The target is a bacterial protein containing a DUF2283 domain. The site considered here lies mostly across its β-strands, taking in the neighboring loops and a little of one helix. The binder is a helical minibinder of 82 residues.

Target sequence: MKVTYDSEVDILTILLSDAASEDSREDSPGVILDYDIEGNLIGLEILNASKRVENPLHLEHVITGISAQI

Starting binder sequence: QRRIFRFLGIQYSLSYILARIKNLPENLRKEAEKIIEEEEDEEEIIEKLLELIIKKMGLNKSAAIYLLFGRLAYDIYERALQ

Computed backbone of the complex, before any changes:
Amino acid sequence: MKVTYDSEVDILTILLSDAASEDSREDSPGVILDYDIEGNLIGLEILNASKRVENPLHLEHVITGISAQI
Amino acid sequence: QRRIFRFLGIQYSLSYILARIKNLPENLRKEAEKIIEEEEDEEEIIEKLLELIIKKMGLNKSAAIYLLFGRLAYDIYERALQ
């Protein structure tokens, strides 16, 4: 999974796979979903991201449900 | 009516293109909508939209592609430059 934010265009992108996009559609204003030829979701894009998130330069990845192991 | 925009081997619907330009600055959005309304050739529309974005926002072509079509088209274009 790859999360990118481009401050020049103000777009936050989450890529779930490197598969080619076959179809893209707006789910809600400024939220785009990308699908492969089989209809699997492969990514999403948030347009005008700075108006939707407090700090698009900050990402927190929290993993839960995994036993503490070392 | 079903208008299909093709770029870098990807097909985009009119509704998708309209969703992308809706998030441009208002003055650019109005110009982009005018291009879509006045031109009949989808390839010419794409060319004019990219030119508009590049010229008015001072973006390079890769960034304009990202803004208009999304990250996957941007990644394909960037690979083709290598």

All structures and binding changes described here are computed predictions rather than experimental observations. Each variant makes one swap in the running best, which at first is the starting design.

## Variant 1: L67Y

If the binder carried L67Y, would it bind the target more strongly?

No, binding is predicted to weaken instead. The swap puts a larger, aromatic side chain in place of leucine in the binder's fourth helix. Neither design can be placed reliably on the target, so there are no contacts to explain the loss. Leu67 stays.

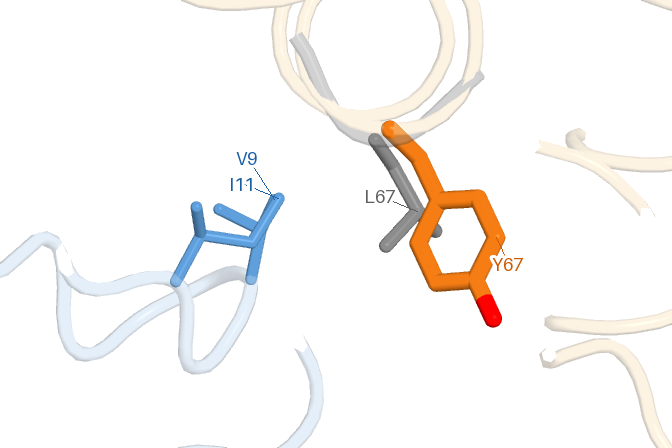
L67Y beside target Val9 and Ile11, with the old side chain in gray, the new one in orange and target residues in blue. Here and below, any dashes link polar atoms that lie close in one sampled model; the discussion ignores those that don't recur across predictions.

## Variant 2: Y66V

If Y66V were made, would binding suffer?

Yes, it is expected to suffer. Valine is much smaller than tyrosine and generally a poor fit for helices. Either could matter here in the fourth helix, but the binding geometry is uncertain before and after. The starting design remains the running best.

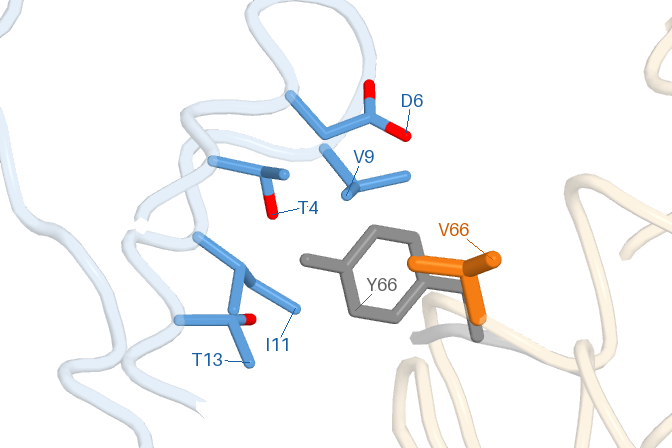
Y66V with target Asp6, Val9, Ile11 and Thr13.

## Variant 3: Y66L

What about Y66L: is it worth making?

Not for binding, where no change is expected. Leucine suits a helix better than valine, which might account for the difference between them, though there is still no dependable pose to inspect. The swap is not kept.

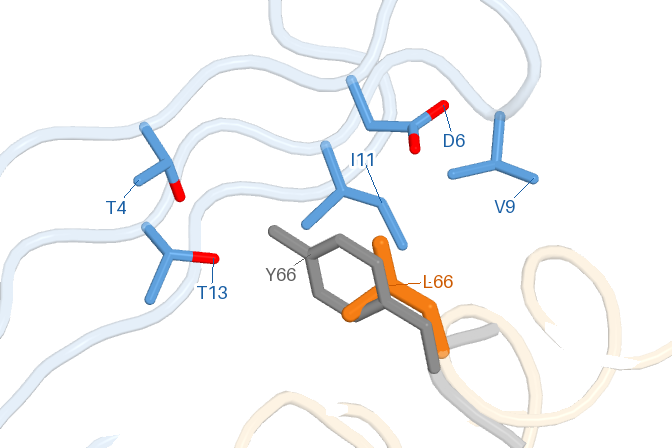
Y66L with target Thr4, Asp6, Val9, Ile11 and Thr13.

## Variant 4: A19D

Would a binder carrying A19D hold the target more tightly?

No, its predicted hold is weaker. Aspartate brings a negative charge to the binder's first helix and favors helices less than alanine does. With neither design settling into a clear position on the target, the cause stays open. Ala19 is retained.

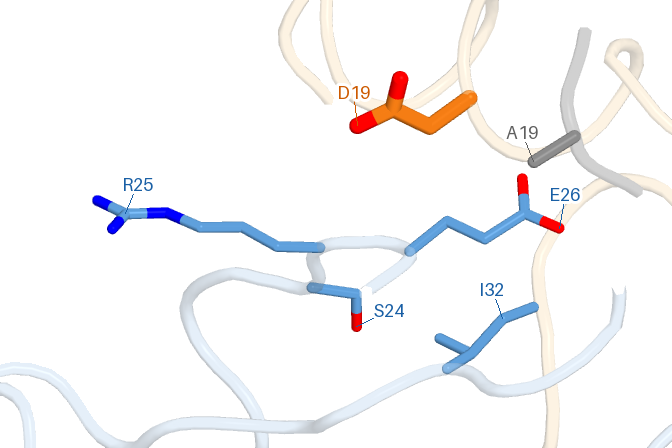
A19D near target Ser24, Arg25, Glu26 and Ile32.

## Variant 5: A63K

Would binding suffer if A63K were made?

No, predicted binding actually improves by a wide margin, and the binder now takes up a well-defined pose. Lys63, in its fourth helix, forms salt bridges with target Asp6 and Glu8 and rests against Asp6 and Val9. A long, positive side chain suits this acidic stretch of strand and loop, and probably anchors the helix there. This variant becomes the running best.

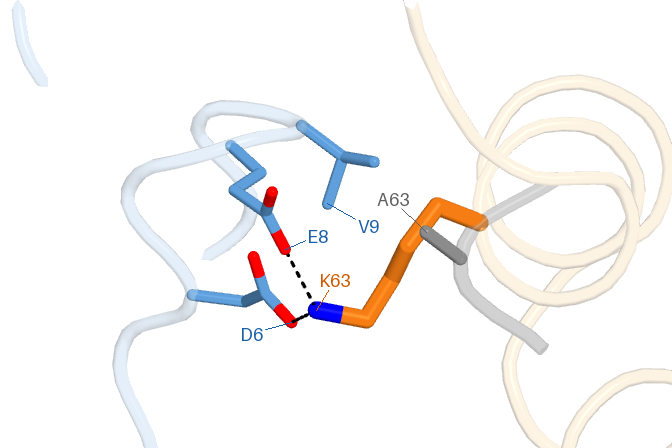
A63K with target Asp6, Glu8 and Val9.

## Variant 6: R71L

Is R71L a swap worth making?

Probably not; binding is predicted to fall. Arg71, in the binder's fifth helix, sits near the like charge of target Lys2, while its backbone hydrogen-bonds to target Glu45. Leucine removes the repulsion and touches target Leu15, but the backbone bond disappears. The new nonpolar contact seems too little compensation, and Arg71 stays.

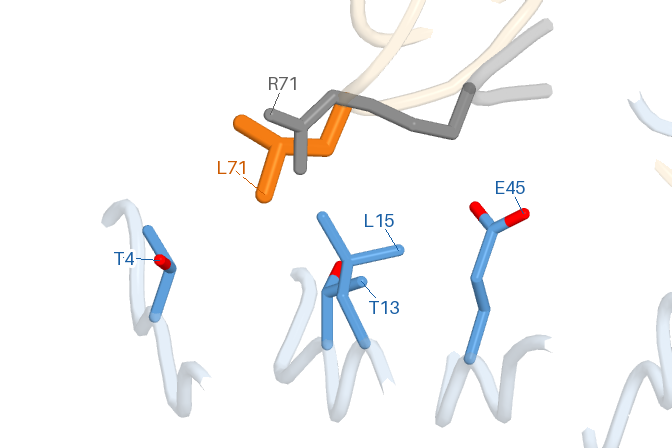
R71L among target Thr4, Thr13, Leu15 and Glu45.

## Variant 7: L67Y with Lys63

With Lys63 in the binder, would L67Y strengthen binding?

No, the model has it weakening. Leucine and tyrosine both lie against target Val9, so the ring finds no new partner. Elsewhere, binder Lys63 gains contact with target Glu8, and binder Arg71 exchanges its backbone bond to target Glu45 for a hydrogen bond to Thr4. The extra bulk may nudge the neighboring helix out of place. The swap is dropped.

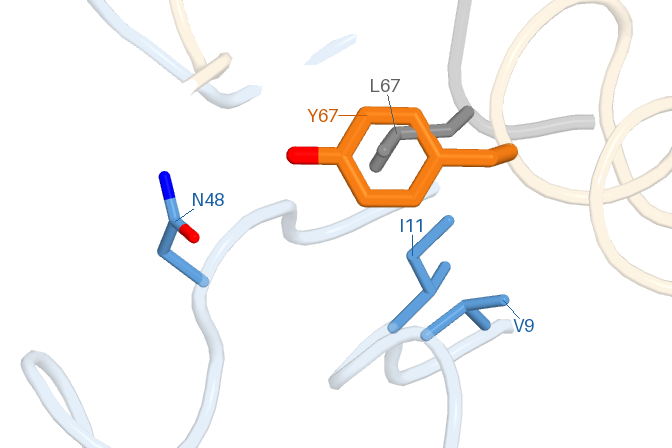
L67Y with target Val9, Ile11 and Asn48.

## Variant 8: Y66L with Lys63

If Y66L were made in this running best, would binding suffer?

Yes, a loss is predicted. Binder Tyr66 lies across target Asp6, Val9 and Ile11 and hydrogen-bonds to Thr13. Leucine keeps only the Val9 contact, and binder Lys63 loses its own contact with that residue. Tyrosine's broad ring and hydroxyl both appear useful, so it stays. A swap that looks neutral in a poorly placed binder can prove costly once the interface is defined.

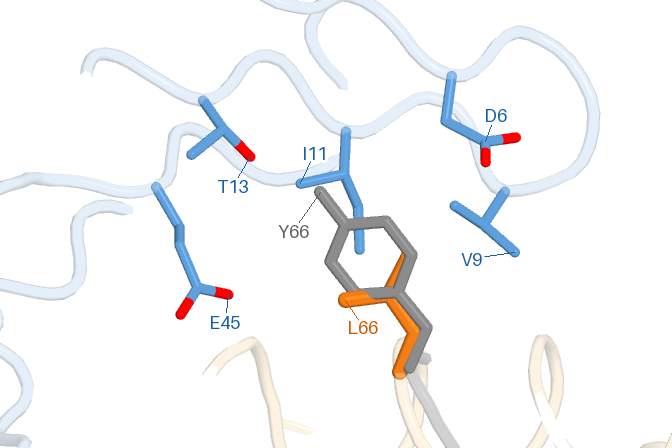
Y66L beside target Asp6, Val9, Ile11, Thr13 and Glu45.

## Variant 9: G70K

Would G70K be worthwhile for the binder?

Probably not; a steep fall in binding is predicted. Gly70, in the loop between the binder's fourth and fifth helices, only grazes target Glu45. Lysine might seem a natural partner for that acid, yet the variant has no reliable pose. There may be no room for a side chain, or the loop may need a backbone shape that favors glycine. Gly70 is kept.

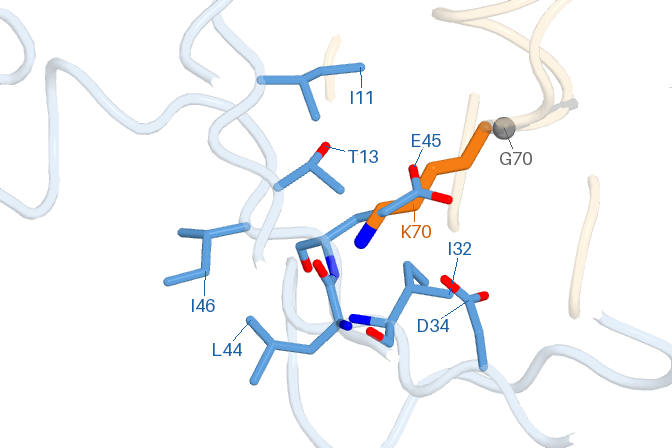
G70K laid onto the earlier design's pose, near target Ile11, Thr13, Ile32, Asp34 and Glu45.

## Variant 10: L72Q

If the binder carried L72Q, would its binding get stronger?

Yes, it is predicted to get stronger. Leu72, in the binder's fifth helix, leans on Ser21 in a target loop. Glutamine preserves that contact and adds a hydrogen bond to the serine's backbone, although binder Tyr16 parts from target Ile32. A side chain with a polar end plausibly suits this loop better than a purely nonpolar one. L72Q joins A63K in the running best.

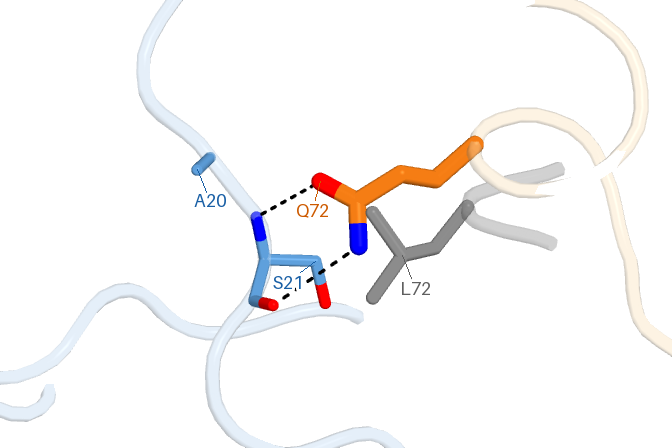
L72Q next to target Ala20 and Ser21.

## Variant 11: R20Y

Would making R20Y hurt binding?

Yes, computed binding suffers badly. Arg20, in the binder's first helix, forms a salt bridge with target Glu45 and touches Leu47; tyrosine retains only the latter contact. Binder Asn23 also loses its backbone bond to target Asn48.

There are gains elsewhere: binder Ser15 hydrogen-bonds to the backbone of target Ser24, and binder Tyr16 meets target Ile32 and bonds to Glu45. These apparently cannot replace the charge pair, and Arg20 stays.

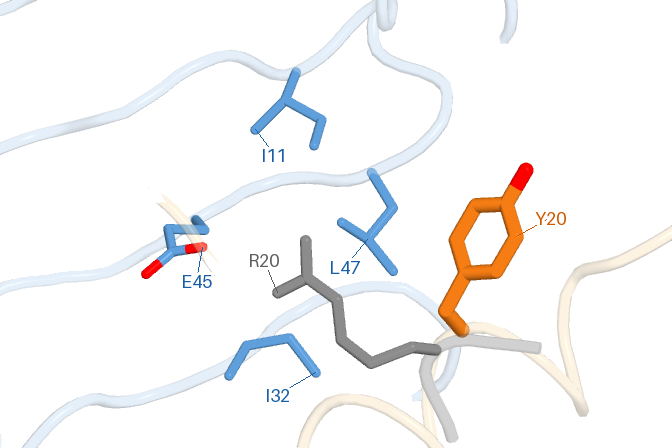
R20Y among target Ile11, Ile32, Glu45 and Leu47.

## Variant 12: R71Q

How about R71Q: is it worth it?

Probably not; binding is expected to decline. Glutamine keeps the backbone bond to target Glu45 and ends the repulsion with Lys2, but gives up the contact arginine now makes with Thr13. Binder Tyr16 regains target Ile32, while binder Lys63 packs less closely with target Glu8. Removing the charge is evidently not enough by itself, and the running best is unchanged.

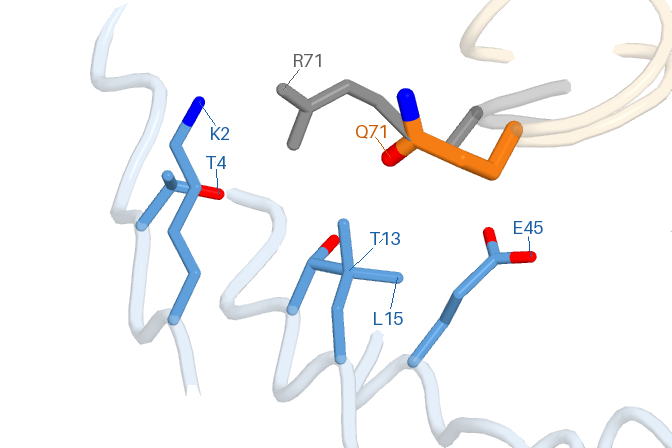
R71Q with target Lys2, Thr13, Leu15 and Glu45.

## Variant 13: R71H

Would the binder grip more strongly with R71H?

Yes, the modelled grip is stronger. Histidine also relieves the repulsion with target Lys2, but keeps both the Thr13 contact and the backbone bond to Glu45. It adds packing against target Leu15 and Glu45 and a hydrogen bond to Asp34. Its compact, largely neutral ring seems to combine packing and polar bonding in a way that leucine and glutamine do not. R71H is carried forward with A63K/L72Q.

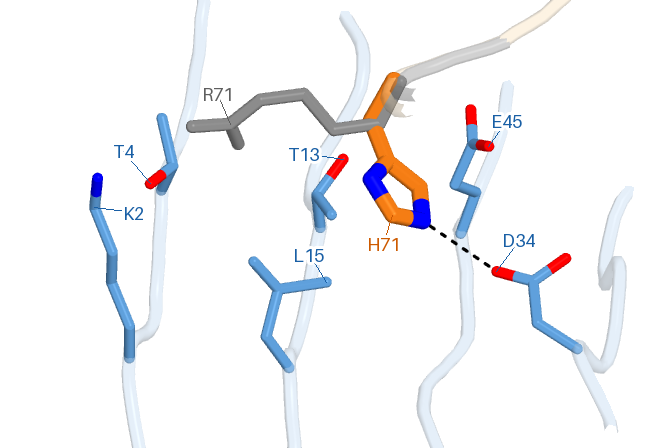
R71H with target Lys2, Thr13, Leu15, Asp34 and Glu45.

## Variant 14: K63E

If K63E were made, would binding to the target suffer?

Yes, and the predicted loss is large. Glutamate still touches target Glu8 and Val9, but lysine's salt bridges to Asp6 and Glu8 give way to negative charges facing one another. Binder Asn23 also loses its hydrogen bond to target Arg52. This suggests that position 63 depends on positive charge more than on side-chain length. Lys63 stays.

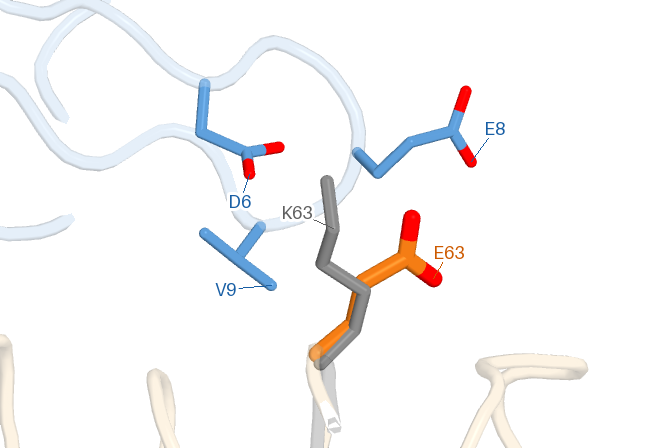
K63E beside target Asp6, Glu8 and Val9.

## Variant 15: A19R

Is A19R worth putting into the binder?

Probably not; weaker binding is predicted. Binder Ala19 sits against target Glu26. Arginine keeps that contact and hydrogen-bonds to the side chain and backbone of target Ser24. However, binder Asn23 loses a hydrogen bond to target Asn48, and binder Gln72 no longer packs against target Ser21. Since aspartate also fares worse here, a small, uncharged residue may fit best. Ala19 remains.

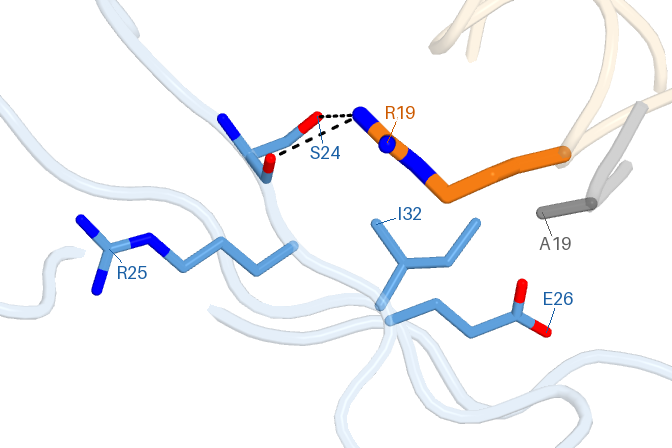
A19R near target Ser24, Arg25, Glu26 and Ile32.

## Variant 16: Q72Y

If the binder carried Q72Y, would binding tighten?

No, it is predicted to stay about the same. Tyrosine gives up the hydrogen bond to the backbone of target Ser21 but covers both Ala20 and Ser21. Broader packing seems to offset the lost bond, so that bond is not the only way to engage this loop. The running best keeps Gln72.

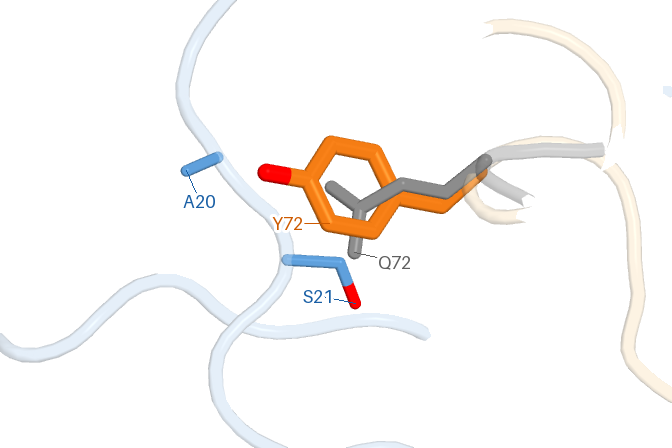
Q72Y next to target Ala20 and Ser21.

## Variant 17: G70Y

Would binding be harmed by G70Y?

Yes, severely, according to the prediction. With glycine the binder's loop just brushes target Glu45; with tyrosine the binder can no longer be placed with confidence. Lysine and tyrosine differ greatly in chemistry yet fare alike, which points to limited space or backbone geometry as the likely cause. Gly70 stays.

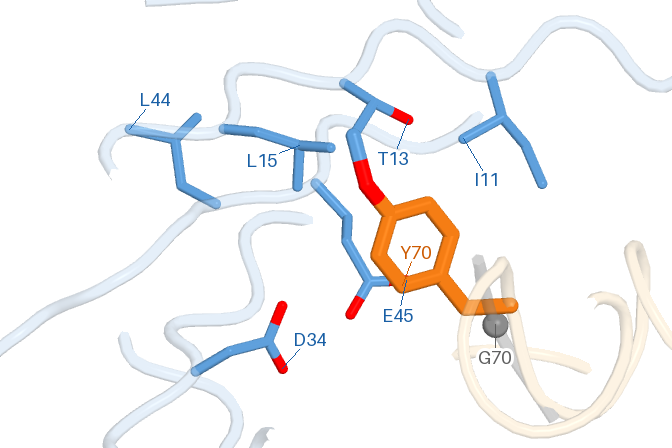
G70Y with target Ile11, Thr13, Leu15, Asp34 and Glu45.

## Variant 18: L67I

Is there anything to gain from L67I?

Not in binding, which is expected to hold steady. Isoleucine meets target Val9 just as leucine does. Taken with the losses for tyrosine, this suggests that a medium-sized aliphatic side chain suits the spot, whichever way it branches. Leu67 is retained.

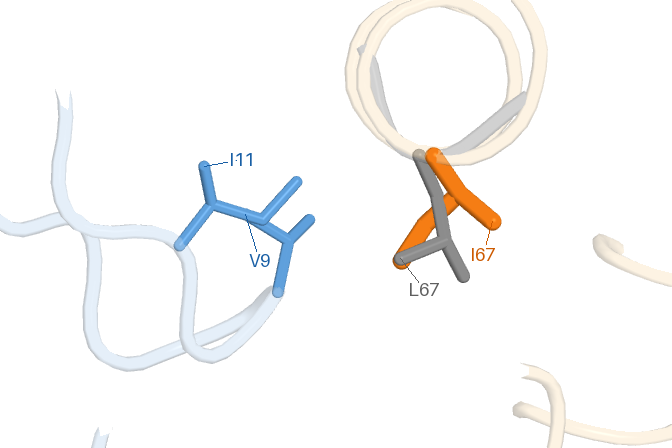
L67I beside target Val9 and Ile11.

## Variant 19: N23Y

Would N23Y make binding stronger?

No, computed binding is about the same. Asn23, in the binder's first helix, touches target Leu47 and hydrogen-bonds to Asn48 and Arg52. Tyrosine bonds instead to target Glu26 and the backbone of Gly30, and lies against Gly30, Leu47, Asn48 and Arg52. Binder Tyr16 and Arg20 pick up target Ile32, while binder Lys63 loses packing with target Glu8. The gains and losses appear to cancel, and Asn23 stays.

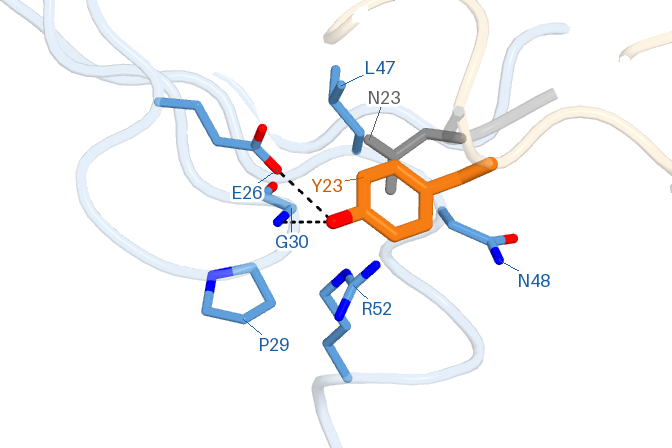
N23Y among target Glu26, Gly30, Leu47, Asn48 and Arg52.

## Which design ranks highest?

The overall best is variant 13, which carries A63K/R71H/L72Q. It is predicted to bind far better than the starting design, with a confidently modelled interface.

Final binder sequence: QRRIFRFLGIQYSLSYILARIKNLPENLRKEAEKIIEEEEDEEEIIEKLLELIIKKMGLNKSKAIYLLFGHQAYDIYERALQ

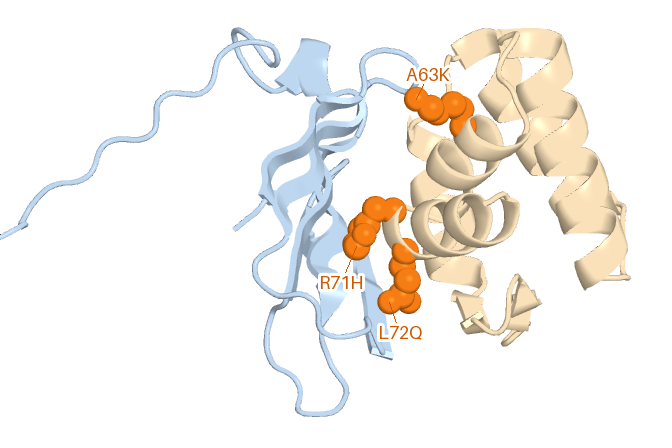
The whole final complex, with the target in pale blue, the binder in pale orange and the A63K/R71H/L72Q side chains as orange spheres.

## What does this target want from a binder?

Above all, the predictions favor positive charges placed against the target's acids: binder Lys63 at target Asp6 and Glu8, and binder Arg20 at target Glu45. Binder Lys22 also pairs with target Glu26, though no variant tests it.

Across the target's strands, they favor rings that can both pack and hydrogen-bond. Binder Tyr66 covers target Val9 and Ile11 while bonding to Thr13, and binder His71 covers target Thr13 and Leu15 while bonding to Asp34. Other binder positions seem to call for restraint in size: glycine at 70, alanine at 19, and leucine or isoleucine at 67. There is more freedom against the target's loops, where glutamine or tyrosine serves at binder position 72, and asparagine or tyrosine at 23.

The predictions argue most strongly against an acid at binder position 63, giving up the salt bridge at 20, or placing a large side chain at 70. They also caution against judging a swap by its new contacts alone, since these can come at the expense of others across the interface.